The starting design is an 80-residue minibinder of three helices, set against a bacterial HTH LytTR-type domain-containing protein.

Target sequence: MKVTILDTGPEEEDEIIIRCSSLNEDLVKLINRLKQGGNKLTVYQDNGMFFVEPEDVFYFEAVDQKVFAYCSSEVYQVKSRLYELLEELPGREFLRVSKSSILNLNKIRRLAPAFGGRYEALLENGERVIISRQYVALLKEKLGV

Starting design: MTPIERLRKRRVREVKALFDAAFANGLTDPDEFNALYSIAIAAQGEATPPDYDGNEDDDAEFKALLARIKKEFREAVRRQ

The predicted pose of the binder on its target:
């Protein structure tokens, strides 16, 4: 099986193209696994179990030994601890920004100074997250600022 | 505790009281929530000198409070 990687334009979505002479059952099974997504997170809300894509999470926050995943308009609980999430999440997209918070860097709309050397990230859904002073330098480095 | 640490802890309690009252009065408007949230950030900033040499735990109570009020706001909106 040949694998070719092509660059896309800056505003194009990533895609997977399968070239085949026939759509056999092994290819169908592969396509179905791809459509189910890769590393979905298992999350909980009310009495329901849900699966969310990591890239749809705006930030994670630990409160009273529970960890919550904040999506565009919904909040879910995850059973993982923050350090376990850091090991599982795409490292170039997620950064720890405090003892209790992991931020999705792709969801930041604006950064601004807050107080005492801390920063505030305004997210694309209008939420705000405080960046602790000791994480500000690493955040700026990751963002190229 | 130092005077700065005492002032910062008082501000956390004051911010908590502000939001407790707002939720008791039915806070569900995002614009009103954001205005109160900005007041909370400003209040903590007034209590924090620019060169304050606290560690990460210095903000722990304030961040825990912010997390709880965000959660309570989302729940209040959903129950409307």
């Amino acid at each position: 099986m040949k694998v070719t990687i092509l660059d896309t334009g800056p505003e194009e979505e990533d895609e997977i193209i399968i070239r085949c002479s026939s759509l056999n059952e092994d290819l169908v099974k592969l396509i179905n696994r791809l459509k189910q997504g890769g590393n979905k997170l298992t999350v909980y809300q009310d009495n329901g179990m849900f699966f969310v894509e990591p890239e749809d999470v705006f930030y994670f926050e630990a409160v009273d030994q529970k960890v919550f995943a904040y999506c565009s308009s919904e909040v879910y609980q995850v059973k993982s601890r923050l350090y376990e999430l850091l090991e599982e999440l795409p490292g170039r997209e997620f950064l720890r920004v405090s003892k209790s918070s992991i931020l999705n860097l792709n969801k930041i709309r604006r950064l601004a100074p807050a107080f005492g050397g801390r920063y505030e990230a305004l997210l694309e859904n209008g939420e705000r997250v405080i960046i602790s002073r000791q994480y500000v330098a690493l955040l700026k480095e990751k963002l190229g600022v | 505790m130092t005077p700065i640490e005492r002032l910062r802890k008082r501000r956390v309690r004051e911010v908590k009281a502000l939001f407790d009252a707002a939720f008791a009065n039915g806070l569900t408007d995002p614009d009103e929530f954001n205005a109160l949230y900005s007041i909370a950030i400003a209040a903590q900033g007034e209590a924090t000198p620019p060169d304050y040499d606290g560690n990460e735990d210095d903000d722990a109570e304030f961040k825990a409070l912010l997390a709880r009020i965000k959660k309570e706001f989302r729940e209040a909106v959903r129950r409307q």

Binder helix 2 lies against target F115, R128 and I130, and the following loop reaches target R133. Helix 3 runs from target K99 and R118, past E61, to V75 and E127. Every structure and binding outcome here comes from computation rather than experiment. Each trial alters the parent sequence, the best binder so far, and residues belong to the binder unless assigned to the target.

## Trial 1: P30→L

P30, in helix 2, has no steady target contact. The P30→L variant is predicted to bind about as tightly as the parent sequence, which stays unchanged. Leucine only grazes target N125 and G126, and new polar contacts elsewhere bring no evident benefit.

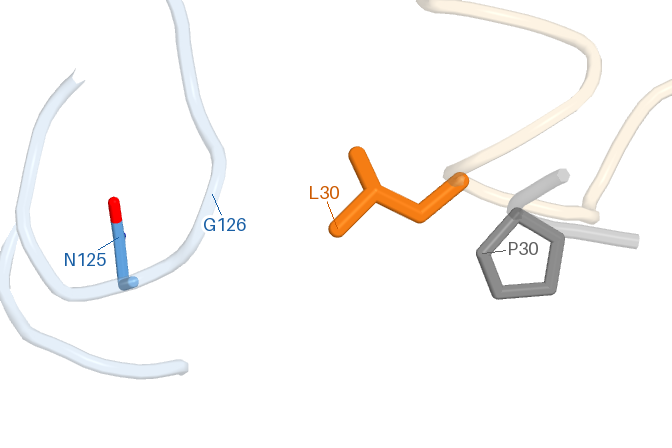
P30→L beside target N125 and G126, with the old side chain gray, the new one orange and target residues blue. Only one of the repeated predictions is pictured each time, with dashes for its possible hydrogen bonds; the text goes by what most predictions agree on, which may be fewer bonds.

## Trial 2: Y37→W/K70→R

Y37 in helix 2 rests on target R128, whose backbone hydrogen-bonds to K70 in helix 3. Incorporating both substitutions is expected to reduce affinity. The variant has no reliable modelled pose, and either larger side chain could be responsible.

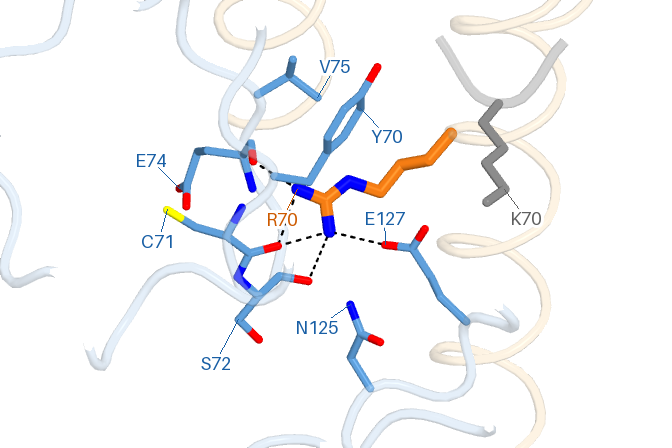
K70→R near target Y70, N125 and E127.

## Trial 3: Y52→D/E56→Y

Loop residue Y52 makes a backbone hydrogen bond to target R133, and E56 in helix 3 bonds to the backbone of target K99. There is reason to expect weaker binding from this pair. No dependable pose emerges, though tyrosine may be unable to reproduce the glutamate's bond.

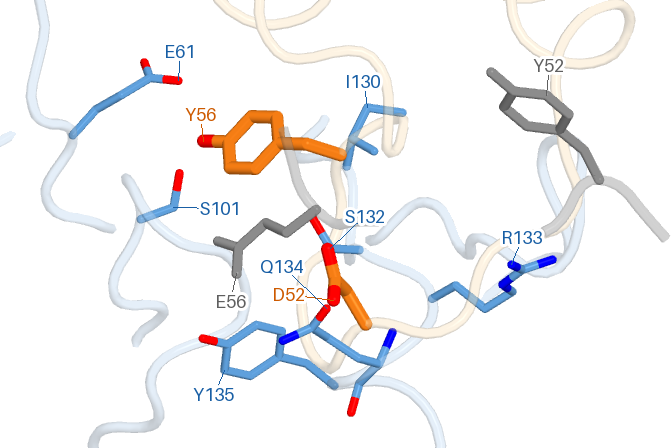
Y52→D/E56→Y laid onto the parent's pose, near target S132, R133 and Q134.

## Trial 4: I4→Y/K71→Y

Neither I4 in helix 1 nor K71 in helix 3 touches the target steadily. In this binder, the two tyrosines greatly boost predicted binding, and both enter the parent sequence.

Y71 settles against target F68 and V75, while Y4 stays out of contact. Elsewhere, loop residue T48 gains a hydrogen bond to target R118, and Y52 meets target G116 and R118. Covering a hydrophobic patch with the Y71 ring is a plausible explanation, although neither substitution is tested alone.

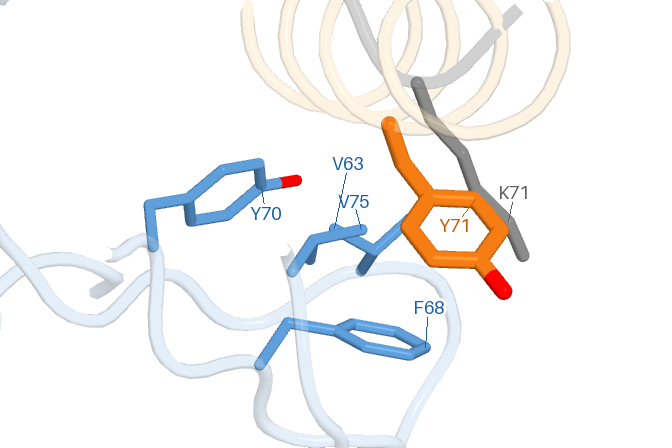
K71→Y among target V63, F68, Y70 and V75.

## Trial 5: D59→W/R74→I

In helix 3, D59 forms a salt bridge with target R118. R74 forms one with target E127 and hydrogen-bonds to the target backbone at C71, S73 and E74. This variant is predicted to bind far less tightly than the parent sequence. Its placement is uncertain, but isoleucine cannot supply arginine's polar network, a likely cost.

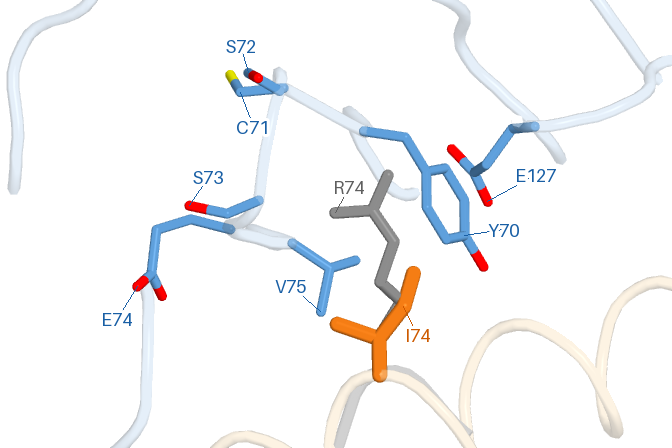
R74→I laid onto the parent's pose, near target C71, S73, E74 and E127.

## Trial 6: I41→V/A67→W

I41 in helix 2 leans on target I130, and A67 in helix 3 on target E61. Incorporating this pair is expected to cut affinity sharply. No convincing pose results; tryptophan may crowd a close approach, or valine may fall short of its partner.

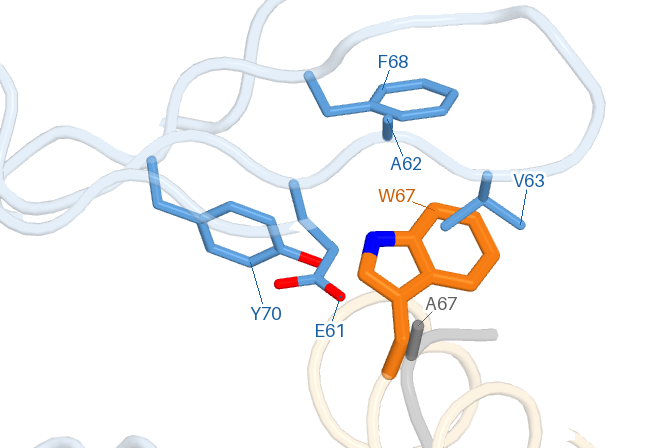
A67→W near target E61, V63 and F68.

## Trial 7: N34→D/I41→R

N34 in helix 2 has a backbone hydrogen bond with target R128, and I41 touches target I130. There is reason to expect that these substitutions make binding much weaker. The complex cannot be modelled reliably, but placing a charge at a hydrophobic contact could contribute.

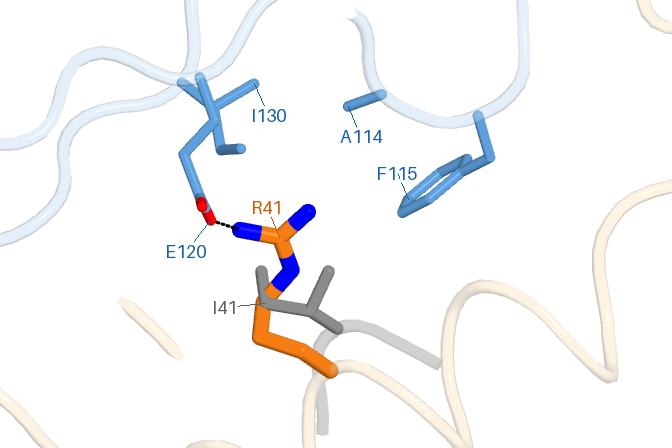
I41→R near target F115, E120 and I130.

## Trial 8: Y37→Q/D57→Y

Y37 now only brushes target R128, while D57 in helix 3 forms a salt bridge with target K99. Here the pair greatly reduces predicted binding. Without a trustworthy pose, losing the aspartate's charge and losing the ring at 37 both remain possible causes.

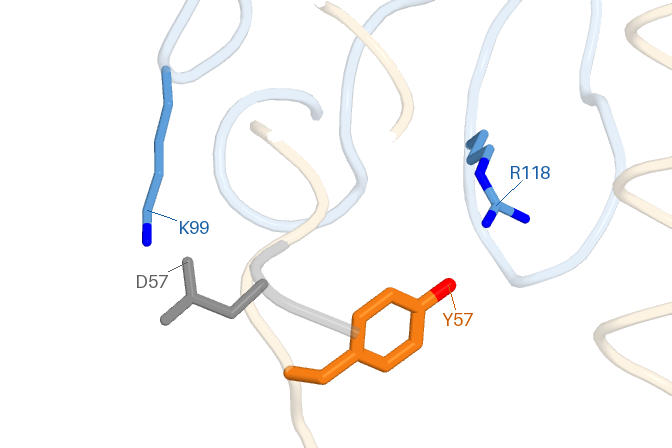
D57→Y laid onto the parent's pose, near target K99 and R118.

## Trial 9: Y37→W

Y37, with its light touch on target R128, now changes alone. The variant is predicted to bind more tightly and becomes the parent sequence.

W37 lies against target R128 and hydrogen-bonds to target E120. The indole probably suits this site because it offers arginine a broad face and glutamate an NH donor. This also casts suspicion on K70→R in trial 2, though the parent differed.

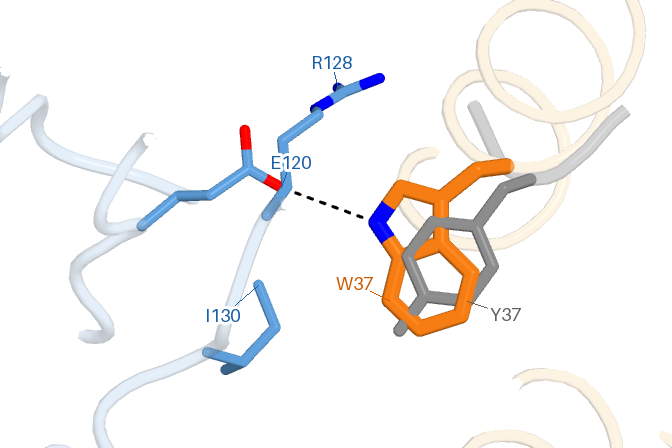
Y37→W beside target E120, R128 and I130.

## Trial 10: D57→T/D59→K

D57 and D59 pair with target K99 and R118, respectively. Incorporating both substitutions is expected to lower affinity greatly. The pose is unresolved, but removing two acids and adding a lysine probably fits poorly with this basic surface.

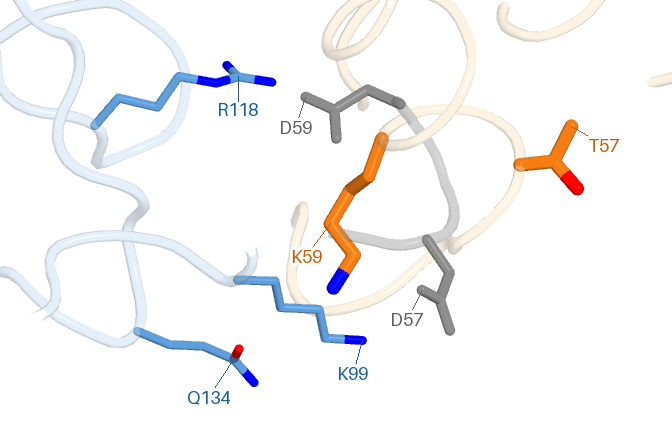
D57→T/D59→K laid onto the parent's pose, near target K99, R118 and Q134.

## Trial 11: D53→W

Loop residue D53 makes only glancing contact with target R133. There is reason to expect that tryptophan weakens binding. W53 does rest on that arginine, but T48 loses its bond to target R118, and I41, Q44 and T48 meet target F115. The bulky ring may unsettle the loop.

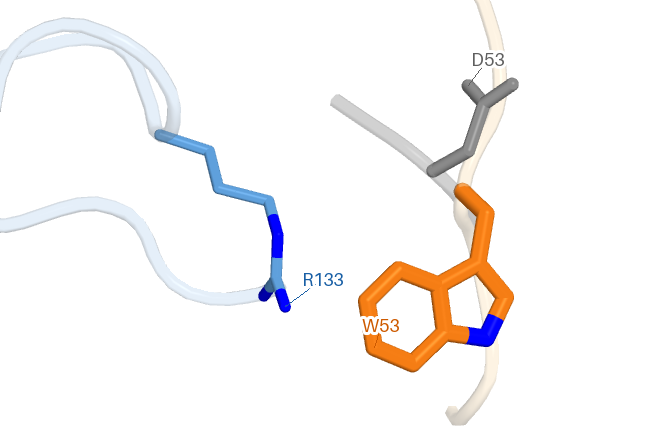
D53→W beside target R133.

## Trial 12: I41→L/Y52→D

I41 contacts target I130, while Y52 touches target G116 and bonds to target R133. In this binder, the pair reduces predicted binding. L41 keeps its partner and D52 gains a salt bridge with target R118, but W37 and T48 lose their hydrogen bonds. The new bridge apparently does not repay those losses.

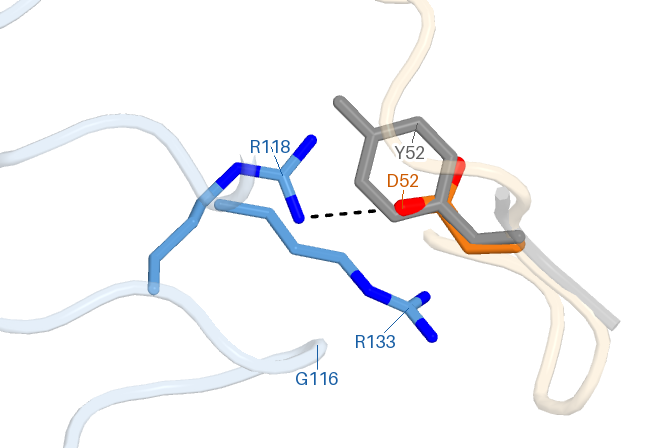
Y52→D near target G116, R118 and R133.

## Trial 13: P30→L/D59→F

P30 still lacks a steady contact, and D59 pairs with target R118. This variant is predicted to bind more tightly, so both substitutions join the parent sequence.

L30 sits against target G126, and N34 bonds to that glycine's backbone. F59 merely skims target R118, so the salt bridge appears dispensable. P30→L alone made little difference in an earlier parent, and the contacts do not establish which substitution supplies the gain.

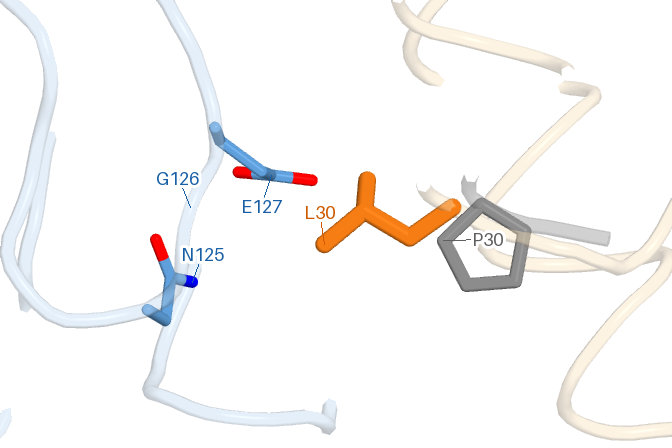
P30→L beside target N125, G126 and E127.

## Trial 14: Y71→R/R78→M

Y71 covers target F68 and V75. R78, late in helix 3, touches target Q45 and forms a salt bridge with target D46. Incorporating this pair is expected to reduce affinity markedly. R71 retains only target F68, and M78 shifts to target E74, suggesting a cost in both hydrophobic cover and charge pairing.

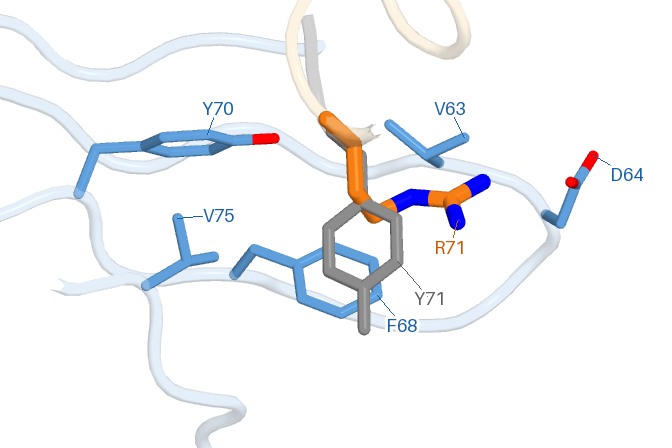
Y71→R near target F68, Y70 and V75.

## Trial 15: Q44→M/E75→M

Q44 in helix 2 lies against target R118, and E75 in helix 3 grazes target V75. There is reason to expect weaker binding with two methionines. M75 remains marginal, while M44 moves to target F115 and T48 loses its hydrogen bond. Glutamine may help organize the contacts around target R118.

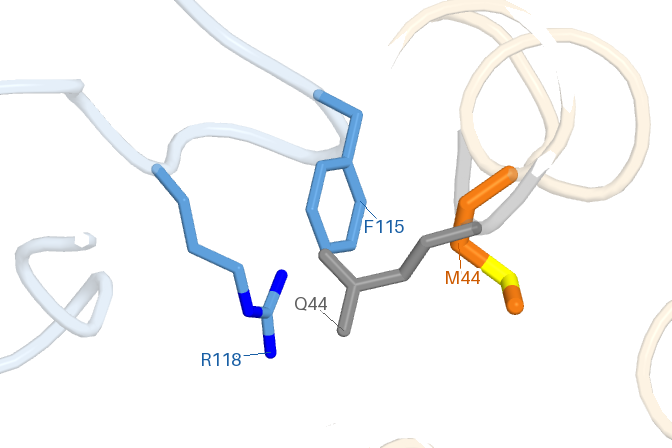
Q44→M near target F115 and R118.

## Trial 16: Q44→Y

Q44, against target R118, is now replaced alone. Tyrosine here greatly reduces predicted binding. Like methionine, it turns to target F115, while T48 loses its bond and Y52 leaves target G116. A larger, more hydrophobic residue at 44 seems to favor a poorer arrangement.

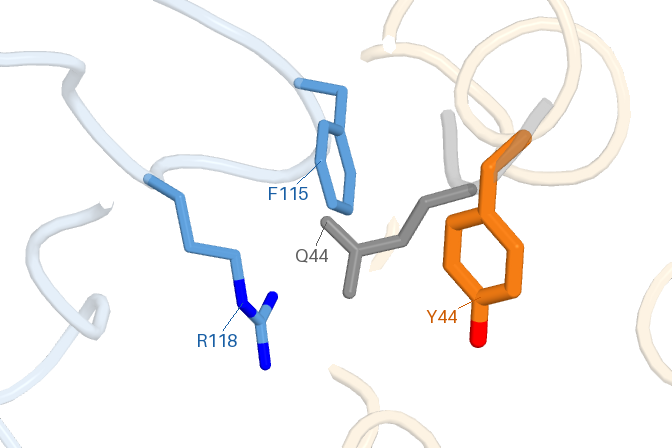
Q44→Y near target F115 and R118.

## Trial 17: N55→D/R68→E

Loop residue N55 brushes target Q134, and R68 in helix 3 forms a salt bridge with target D64. The variant is predicted to bind far less tightly than the parent sequence. D55 and E68 only graze target R118 and V63, respectively. Reversing the charge opposite an aspartate is a likely contributor.

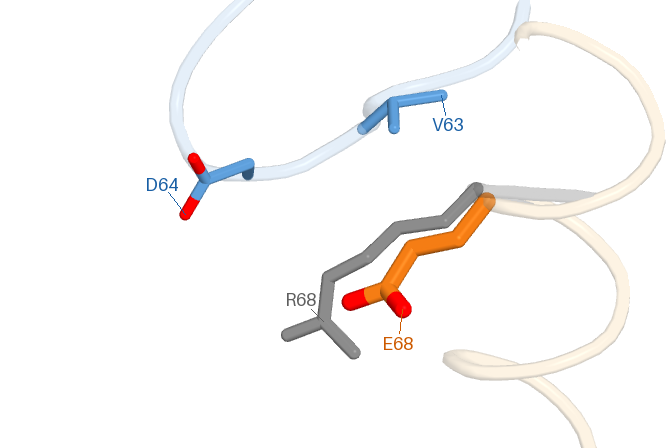
R68→E near target V63 and D64.

## Trial 18: K63→F/R68→K

K63 in helix 3 lightly touches target S98, S100 and S132, and R68 pairs with target D64. Incorporating both substitutions is expected to reduce affinity. K68 preserves the bridge and F63 reaches target F115, R118 and I130, but Q44 and T48 lose their hold on target R118. The ring may displace more useful contacts.

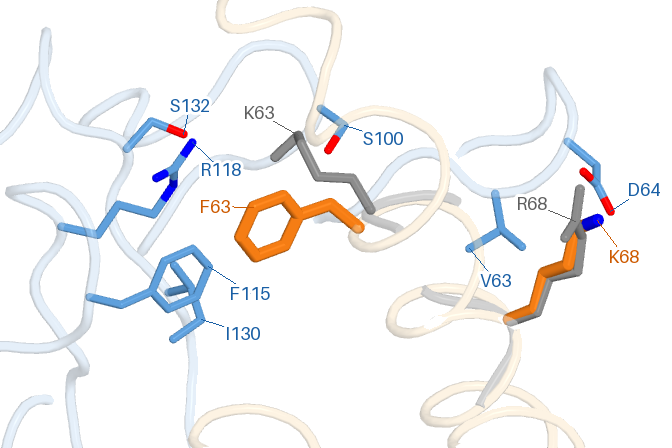
K63→F/R68→K near target D64, F115, R118 and I130.

## Trial 19: D53→L/R78→M

D53 skims target R133 and Q134, while R78 pairs with target D46. There is reason to expect much weaker binding from these substitutions. L53 makes little contact, and M78 touches target Q45, E74 and V75 without a salt bridge. That loss, shared with trial 14, may matter, though R78→M is never isolated.

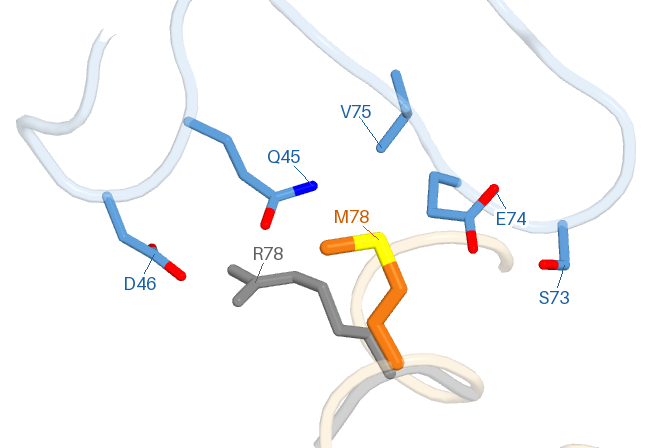
R78→M near target Q45, D46, E74 and V75.

## What the predictions favor

The best design carries I4→Y/P30→L/Y37→W/D59→F/K71→Y and is predicted to bind far more tightly than the start.

Final sequence: MTPYERLRKRRVREVKALFDAAFANGLTDLDEFNALWSIAIAAQGEATPPDYDGNEDDFAEFKALLARIKYEFREAVRRQ

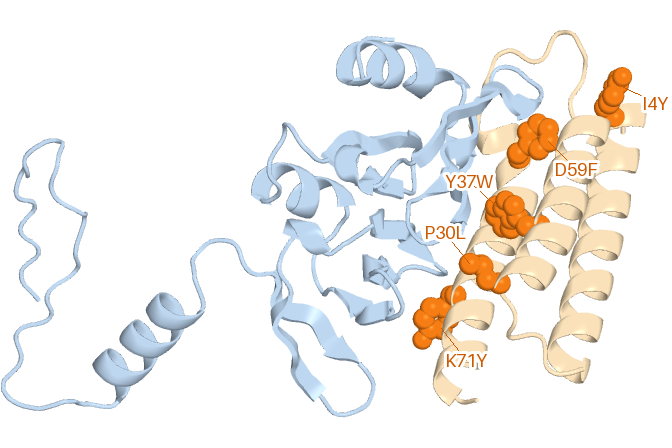
The final complex, with the target pale blue, the binder pale orange and side chains that differ from the start as orange spheres.

The predictions favor tryptophan at 37, against target R128 and E120, the only gain traced to a single substitution. They also favor designs with tyrosine at 71 over target F68 and V75, and leucine at 30 beside target G126. The best model keeps an aliphatic residue at 41 against target I130 and a small one at 67 against target E61.

Along helix 3, the favored charges complement the target: D57 faces target K99, while R68, R74 and R78 face target D64, E127 and D46. E56, K70 and R74 also bond to the target backbone. Position 59 need not be acidic.

The predictions disfavor variants that remove those charge pairs or put bulky hydrophobic residues at 44 or 53. Extra contact with target F115 repeatedly accompanies weaker predicted binding when T48 loses its hydrogen bond, so the preferred arrangement keeps polar Q44 and T48 on target R118, with Y52 against target G116.